Biochemist: A loop proline sits in the site this antibody Fv is modelled against, on the flagellar protein FlbD from Micrococcales.

The target sequence is: MIVVTRLDGRHFAVNPDLIERIFESPDTTLVMADGARFIVTEAMVEVIEKIAHFRARVISIAYNDDDEGATTRTSPRLSIIHPTGPAGGATTGGH

The starting Fv is: VH: QITLKESGPTLVKPTQTLTLTCTVSGFSLSYSSVHWIRQPPGKALEWLGVISLKGKPHYNAAFMSRLTITKDNSKNQVVLTMNNMDPVDTATYYCARLDGQSFAFDYWGQGTLVTVSS VL: DIQMTQSPSSLSASVGDRVTITCKASQDDIYFLAWYQQKPGKAPKLLIYDASKRYTGVPDRFSGSGYGTDFTFTISSLQPEDIATYFCQQSQETPFTFGQGTKLEIK

Predicted structure:
């Protein structure tokens, strides 16, 4: 999901996989796969950057996901909490 | 009821500046853009420009050096200023609303014929 | 700039005929494509948007089709009141551009 801003300043999340096209006519318009249309305050390049950042974050999470995630983490690191115990192992999806 | 109306001079001498005002009713300039479009007699429509919903002007490059478009949301007015008028600029000038769902001009003013001659 | 080339420039047909007008864009992937009707001395009226969707209150005899670069406007059964000039228009990127128009006359 990426967060974009309506003309009235309200934020909403949109699934970027469902964005069919983005136009600047001249205001930025998202055309969704179901035909729905949203004018947003972000420039087209900003929306594209948000999509790229979202996909990069998804990939980063997939490679750093713990098999046993009782804790949160978003940092790419090996498992760590462990004073005298072993650090938790991180399992990375290949590639 | 949605309406747009162009007002301003109908006769302009060469080199003079044209100023046209589009007065709108029945919708908000904060949510629908109003564009300026002209039609020379017997010829195709020509898009001149718009001030975007974010307040940025966008002009057709063919006229860019001579155009200024401004708006006042509180007065429901969009103003076209075009410098250095020439007889080839004789046309009917329209303001039109771009609808945010259809991305087409769903409401037009009646148009005003501007004649540029000595 | 996206150029819109319209064909034919004029057309004469009888009441009840099927009328077809074409519009070709100079760039692919045109999505915001509209058709307008303009009568002498009047502003254009929106008939079709998104290439194929009828605007509110537009009679069923008016239709549009096409995608990409090639668009077609059709009047399925011509009526006397359909005497007008018809334009295609793209609003996908600035400058917005119009076809040169098709003048439709009744025989």
């Amino acid at each position: 999901m990426i967060v974009v801003t309506r003309l009235d300043g309200r934020h909403f999340a949109v699934n970027p996989d469902l964005i069919e096209r983005i136009f600047e006519s001249p205001d930025t318009t998202l055309v969704m796969a179901d035909g729905a249309r949203f004018i947003v305050t972000e420039a087209m390049v900003e929306v594209i950057e948000k999509i790229a950042h979202f996909r990069a974050r998804v990939i980063s999470i997939a490679y750093n996901d713990d098999d046993e995630g009782a804790t949160t983490r978003t940092s790419p690191r090996l498992s760590i909490i462990h004073p005298t115990g072993p650090a938790g192992g991180a399992t990375t999806g290949g590639h | 009821q949605i309406t747009l109306k162009e007002s301003g001079p109908t006769l302009v001498k060469p080199t003079q500046t044209l100023t046209l005002t589009c007065t709108v009713s029945g919708f908000s300039l904060s949510y629908s853009s109003v564009h300026w479009i002209r039609q020379p007699p017997g010829k195709a429509l020509e898009w001149l420009g718009v001030i975007s919903l974010k307040g940025k002007p966008h002009y057709n490059a063919a006229f860019m050096s001579r155009l200024t478009i401004t708006k006042d949301n509180s007065k429901n007015q969009v103003v076209l200023t075009m410098n250095n008028m020439d007889p080839v600029d004789t046309a009917t000038y329209y303001c039109a609303r771009l609808d945010g769902q259809s991305f087409a001009f769903d409401y037009w003013g009646q148009g005003t014929l501007v004649t540029v001659s000595s | 700039d996206i150029q819109m080339t319209q064909s034919p420039s004029s057309l004469s047909a009888s009441v009840g005929d099927r009328v077809t007008i074409t519009c070709k864009a100079s760039q692919d992937d045109i999505y915001f494509l509209a058709w307008y009707q303009q009568k002498p001395g009047k502003a254009p009226k929106l008939l079709i948007y998104d290439a194929s969707k009828r605007y509110t209150g537009v009679p069923d005899r008016f239709s549009g089709s096409g995608y990409g670069t090639d668009f077609t406007f059709t009047i399925s059964s011509l009526q006397p009141e359909d005497i007008a000039t018809y334009f295609c228009q793209q609003s996908q990127e600035t400058p917005f551009t119009f076809g040169q128009g098709t003048k439709l006359e009744i025989k």

How do the two meet?

Structural biologist: Every structure and binding effect here is computed, not measured. Numbering runs sequentially along each chain, and antibody residues are marked heavy or light. That proline, target Pro26, rests against heavy Val50, heavy His58 and light Thr94. On the target's strands, light Tyr31 and Phe32 cover Phe23 and Val31, while light Asp50 forms a salt bridge with target Arg37.

Biochemist: Which way does binding move with heavy His35Phe, in CDR-H1?

Structural biologist: Downward: predicted binding deteriorates. The histidine only grazes target Pro26, and the variant has no reliable pose to explain the loss. A larger ring without hydrogen-bonding groups may fit poorly here. The starting design remains the parent.

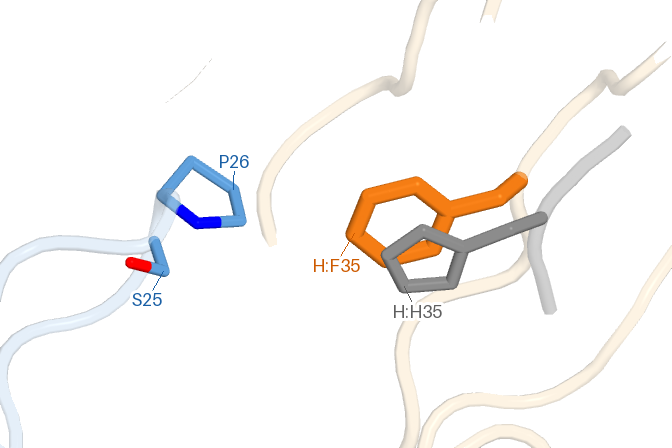
Heavy His35Phe is shown near target Ser25 and Pro26, with the old side chain gray, the new one orange and target residues blue. Throughout, dashed lines are the polar contacts of just the one model drawn; the description keeps to bonds found in a majority of the models.

Biochemist: Would you expect light Gln92Asp, in CDR-L3, to destabilise the complex?

Structural biologist: No, the complex is likely stabilised, and this becomes the parent. Both residues lie against target Phe23 and hydrogen-bond through their backbone to target Ser25. Nearby, heavy Ser52 gains contact with target Pro26, light Thr94 shifts from that proline to Ser25, and light Ser91 loses its backbone bond to Ser25. The shorter, acidic side chain may let the loop settle differently.

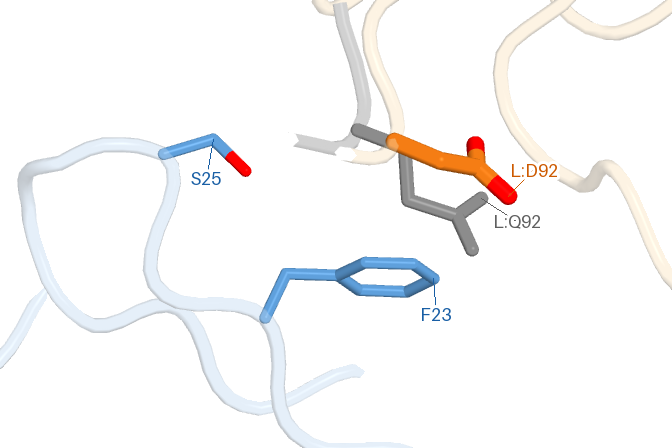
Light Gln92Asp is shown with target Phe23 and Ser25.

Biochemist: In the model, does heavy Val50Tyr with light Asp92His tighten or loosen the complex?

Structural biologist: It loosens the modelled complex greatly, so the parent stays. Heavy Val50, in CDR-H2, sits against target Pro26, and light Asp92 against target Phe23. The variant cannot be placed with confidence. Tyrosine might crowd the proline, but this step cannot separate the mutations.

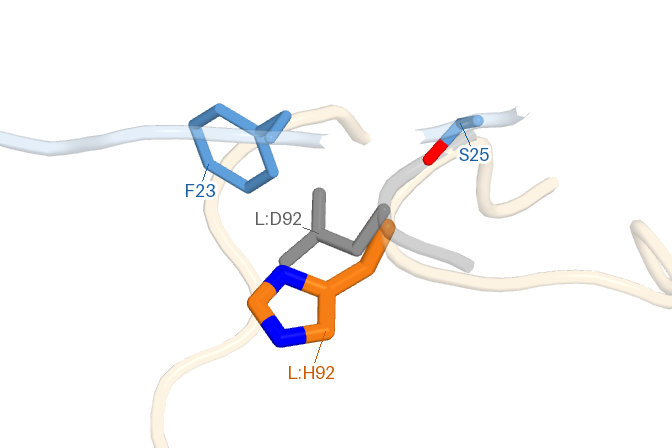
Light Asp92His is shown with target Phe23 and Ser25, the variant laid onto the parent's pose.

Biochemist: In which direction does heavy His58Tyr, in CDR-H2, shift binding?

Structural biologist: Neither: predicted binding is about the same. Either ring leans on target Pro26, and the hydroxyl adds no evident interaction. The parent keeps histidine.

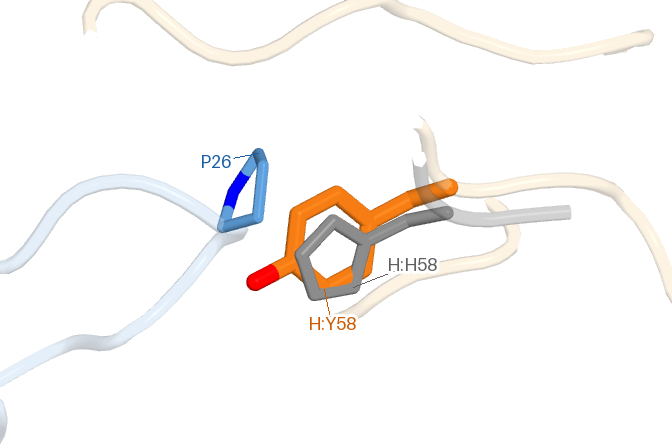
Heavy His58Tyr is shown beside target Pro26.

Biochemist: Is light Asp92Gln with light Glu93Asn likely to destabilise the complex?

Structural biologist: Yes, it is predicted to be less stable, and neither mutation is kept. Glutamine retains the contacts with target Phe23 and Ser25, while light residue 93 stays peripheral, brushing target Ser25 and now Glu24. The neighbouring shifts seen with aspartate reverse, and light Asp29 loses a backbone hydrogen bond to target Arg21. Given the earlier single mutation, losing aspartate probably contributes.

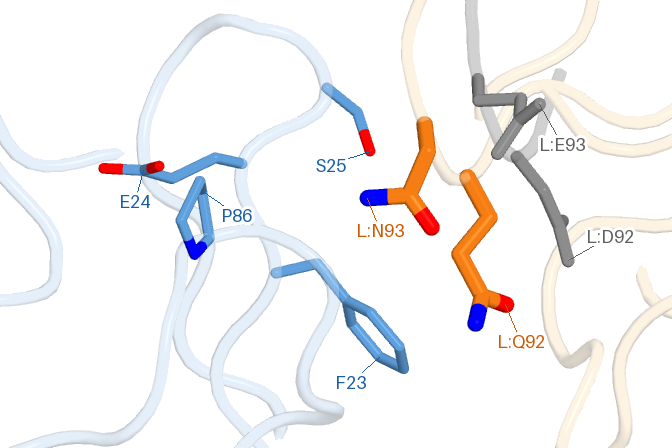
Light Asp92Gln and Glu93Asn are shown with target Phe23, Glu24, Ser25 and Pro86.

Biochemist: Does light Asp92Ile tighten or loosen the modelled complex?

Structural biologist: It loosens it, so aspartate stays. No dependable pose shows whether the contacts with target Phe23 and Ser25 survive. A hydrophobic residue might seem suited to a neighbouring phenylalanine, but branching close to the backbone could disturb the loop.

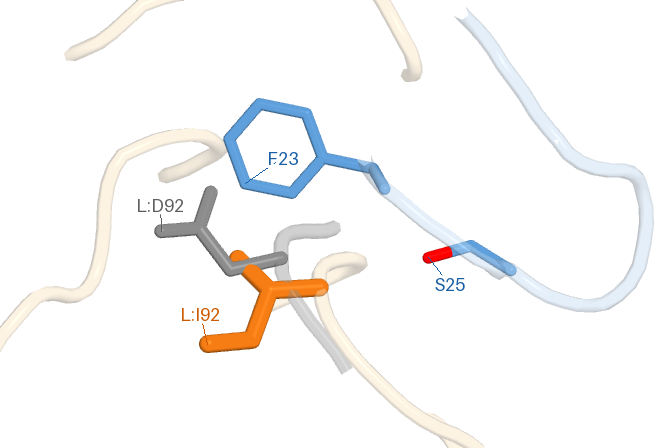
Light Asp92Ile is shown with target Phe23 and Ser25.

Biochemist: Which way does binding go with heavy Leu53His, in CDR-H2?

Structural biologist: Downward in the prediction, and the parent stands. Leucine nestles among target Leu7, Asp27 and Ile39, with its backbone hydrogen-bonded to Asp27. The variant's placement is uncertain, but I infer that a polar ring suits this partly aliphatic patch less well.

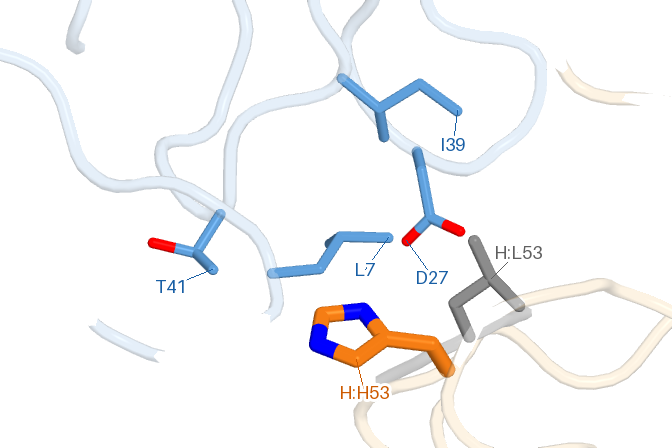
Heavy Leu53His is shown with target Leu7, Asp27, Ile39 and Thr41.

Biochemist: Would light Ser91Arg with light Asp92Met destabilise the complex?

Structural biologist: Yes, the predicted destabilisation is large, and both are dropped. In the parent, the serine just reaches target Ser25, while the aspartate contacts both that residue and target Phe23. The variant gives no trustworthy pose. Long side chains may overfill this part of CDR-L3, though neither can be blamed alone.

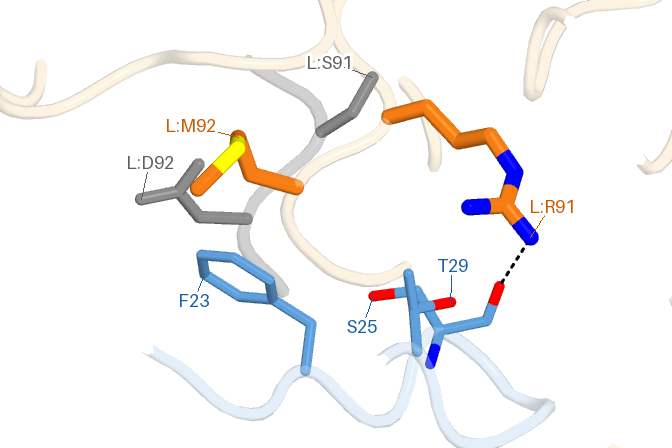
Light Ser91Arg and Asp92Met are shown with target Phe23, Ser25 and Thr29.

Biochemist: Is the complex tighter or looser with heavy Ser30Arg and heavy His58Phe?

Structural biologist: Neither; the modelled complex holds about as well, and the parent is unchanged. Heavy residue 30, in CDR-H1, only skims target Leu7 as serine or arginine. Phenylalanine meets target Pro26 as histidine and tyrosine do, suggesting that any of these rings serves.

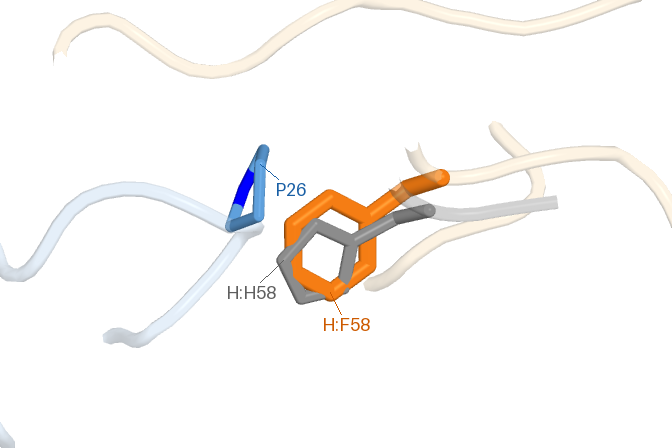
Heavy His58Phe is shown beside target Pro26.

Biochemist: What direction does binding take with heavy Gly100Asn and heavy Phe103Lys, in CDR-H3?

Structural biologist: Upward: predicted binding improves, and both enter the parent. Glycine has no steady target contact, whereas asparagine reaches target Ile39. Phenylalanine rests on target Thr29, whereas lysine hydrogen-bonds to it. Heavy Gln101 also gains a bond to the backbone of target Arg37, and the backbone bond to target Ser25 passes from light Asp92 to light Ser91. Either mutation could contribute.

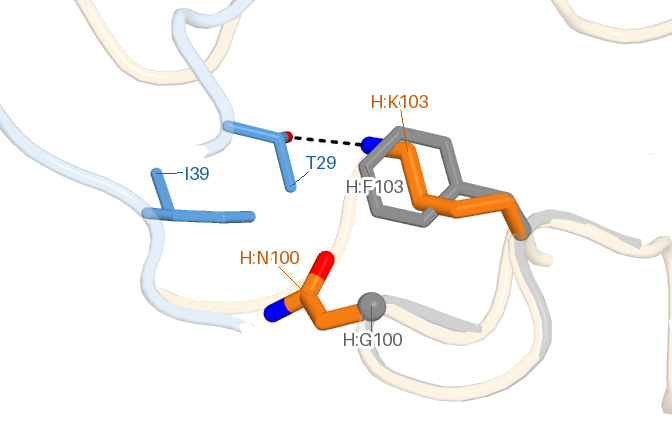
Heavy Gly100Asn and Phe103Lys are shown with target Thr29 and Ile39, the old binder laid onto the new pose.

Biochemist: Would you expect heavy Lys54Val, in CDR-H2, to destabilise the complex?

Structural biologist: No, it is likely stabilised, and valine joins the parent. It keeps lysine's packing against target Thr41 but gives up the hydrogen bond to that residue's backbone. Heavy His35 now meets target Pro26, and heavy Lys103 bonds to the backbone of target Ser25. Meanwhile, heavy Leu53 leaves target Ile39, and the bonds just gained by heavy Gln101 and light Ser91 disappear. This mixed exchange does not clearly explain the gain.

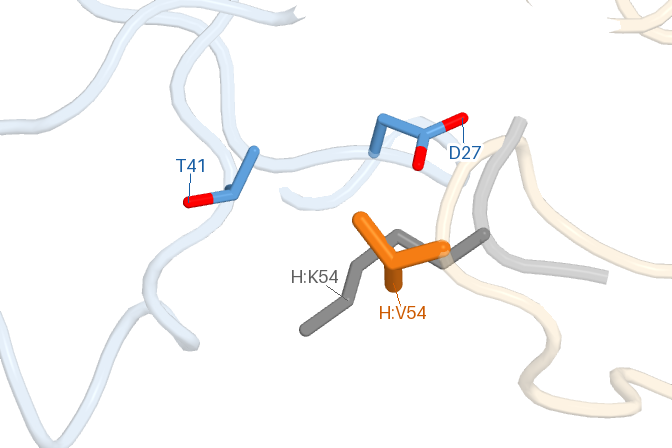
Heavy Lys54Val is shown with target Asp27 and Thr41.

Biochemist: In the model, does heavy Lys103Leu with light Asp29Gln tighten or loosen the complex?

Structural biologist: It loosens the modelled complex, so neither is kept. Leucine cannot make lysine's hydrogen bonds to target Ser25 and Thr29, and scarcely reaches them. Heavy His35 also leaves target Pro26, although light Ser91 and Asp92 regain backbone bonds to target Ser25. Light residue 29, in CDR-L1, keeps its backbone bond to target Arg21, but its share in the outcome is unresolved.

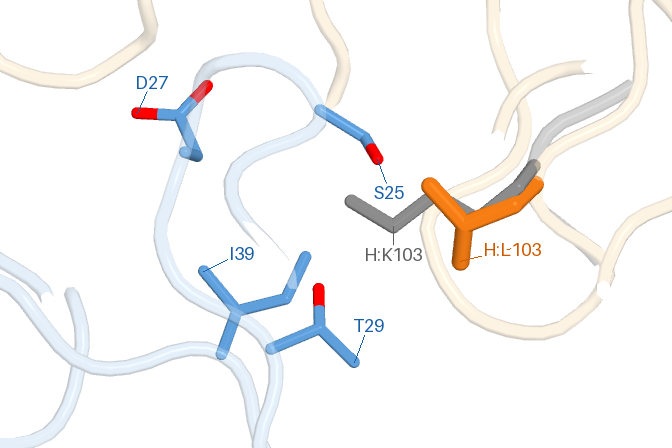
Heavy Lys103Leu is shown with target Ser25, Asp27, Thr29 and Ile39.

Biochemist: And the direction for heavy Lys103Met alone?

Structural biologist: Downward: computed binding deteriorates, and lysine stays. Methionine is similarly long and flexible, yet only grazes target Ser25 and Thr29. The surrounding contacts shift as in the previous step, and heavy Leu53 regains target Ile39. This isolated change suggests that lysine's charged, hydrogen-bonding tip matters, which also fits the leucine result.

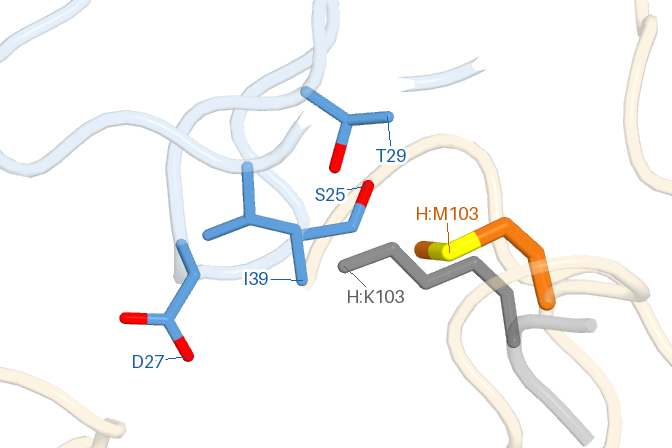
Heavy Lys103Met is shown with target Ser25, Asp27, Thr29 and Ile39.

Biochemist: Should light Ser91Pro destabilise the complex?

Structural biologist: Yes, it is likely destabilised, so serine stays. Both residues make only glancing contact with target Ser25, and light Asp29 even gains a salt bridge to target Arg21, so the contacts do not explain it. Proline may constrain CDR-L3 unfavourably.

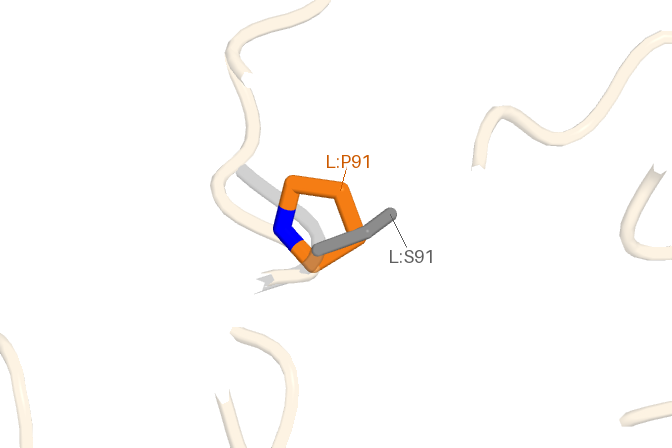
Light Ser91Pro is shown with no target residue close enough to draw.

Biochemist: Do heavy Ser52Tyr, in CDR-H2, and heavy Leu98Phe, in CDR-H3, together tighten or loosen the complex?

Structural biologist: They loosen it greatly in the model, and the parent stands. The original residues hardly reach the target. Tyrosine now presses on target Pro26 and hydrogen-bonds to its backbone, while phenylalanine meets target Ser25 and Pro26. Light Ser91 and Phe96 gain contacts with that loop too. However, heavy Leu53 loses its backbone bond to target Asp27, and heavy His58 leaves the proline. The added bulk may displace better interactions.

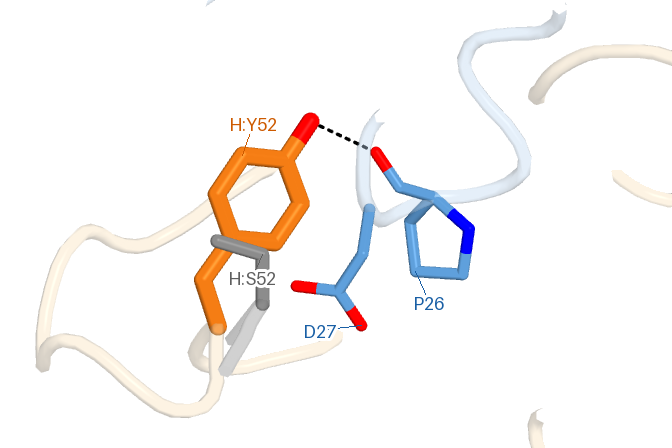
Heavy Ser52Tyr is shown with target Pro26 and Asp27.

Biochemist: Which design comes out best overall?

Structural biologist: The one carrying light Gln92Asp and heavy Lys54Val, Gly100Asn and Phe103Lys. Its predicted binding is far better than the starting design's, with moderate confidence in the interface.

Its sequence is: VH: QITLKESGPTLVKPTQTLTLTCTVSGFSLSYSSVHWIRQPPGKALEWLGVISLVGKPHYNAAFMSRLTITKDNSKNQVVLTMNNMDPVDTATYYCARLDNQSKAFDYWGQGTLVTVSS VL: DIQMTQSPSSLSASVGDRVTITCKASQDDIYFLAWYQQKPGKAPKLLIYDASKRYTGVPDRFSGSGYGTDFTFTISSLQPEDIATYFCQQSDETPFTFGQGTKLEIK

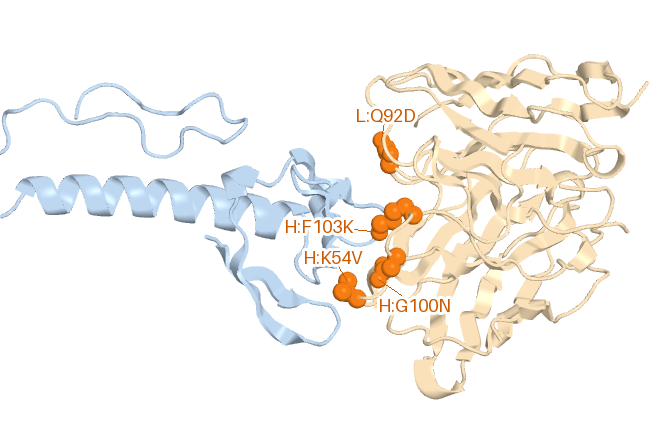
The whole final complex is shown with the target pale blue, the binder pale orange and side chains that differ from the start as orange spheres.

Biochemist: What does this target want from a binder?

Structural biologist: The predictions favour surrounding target Pro26 with heavy His35, heavy Val50 and a ring at heavy position 58. They favour aliphatic residues at heavy 53 and 54, against target Leu7 and Thr41, and a short acidic residue at light 92, beside target Phe23. At heavy 103 they prefer lysine, hydrogen-bonding to target Ser25 and Thr29, in a design where heavy Asn100 meets target Ile39. Light Tyr31 and Phe32 cover target Phe23, and light Asp50 pairs with target Arg37, though no step tests those positions.

The predictions disfavour hydrophobic replacements for heavy Lys103, phenylalanine at heavy 35, histidine at heavy 53, proline at light 91 and isoleucine at light 92. The largest predicted losses come from paired mutations that add bulk around target Ser25 and Pro26, so that loop appears to need room.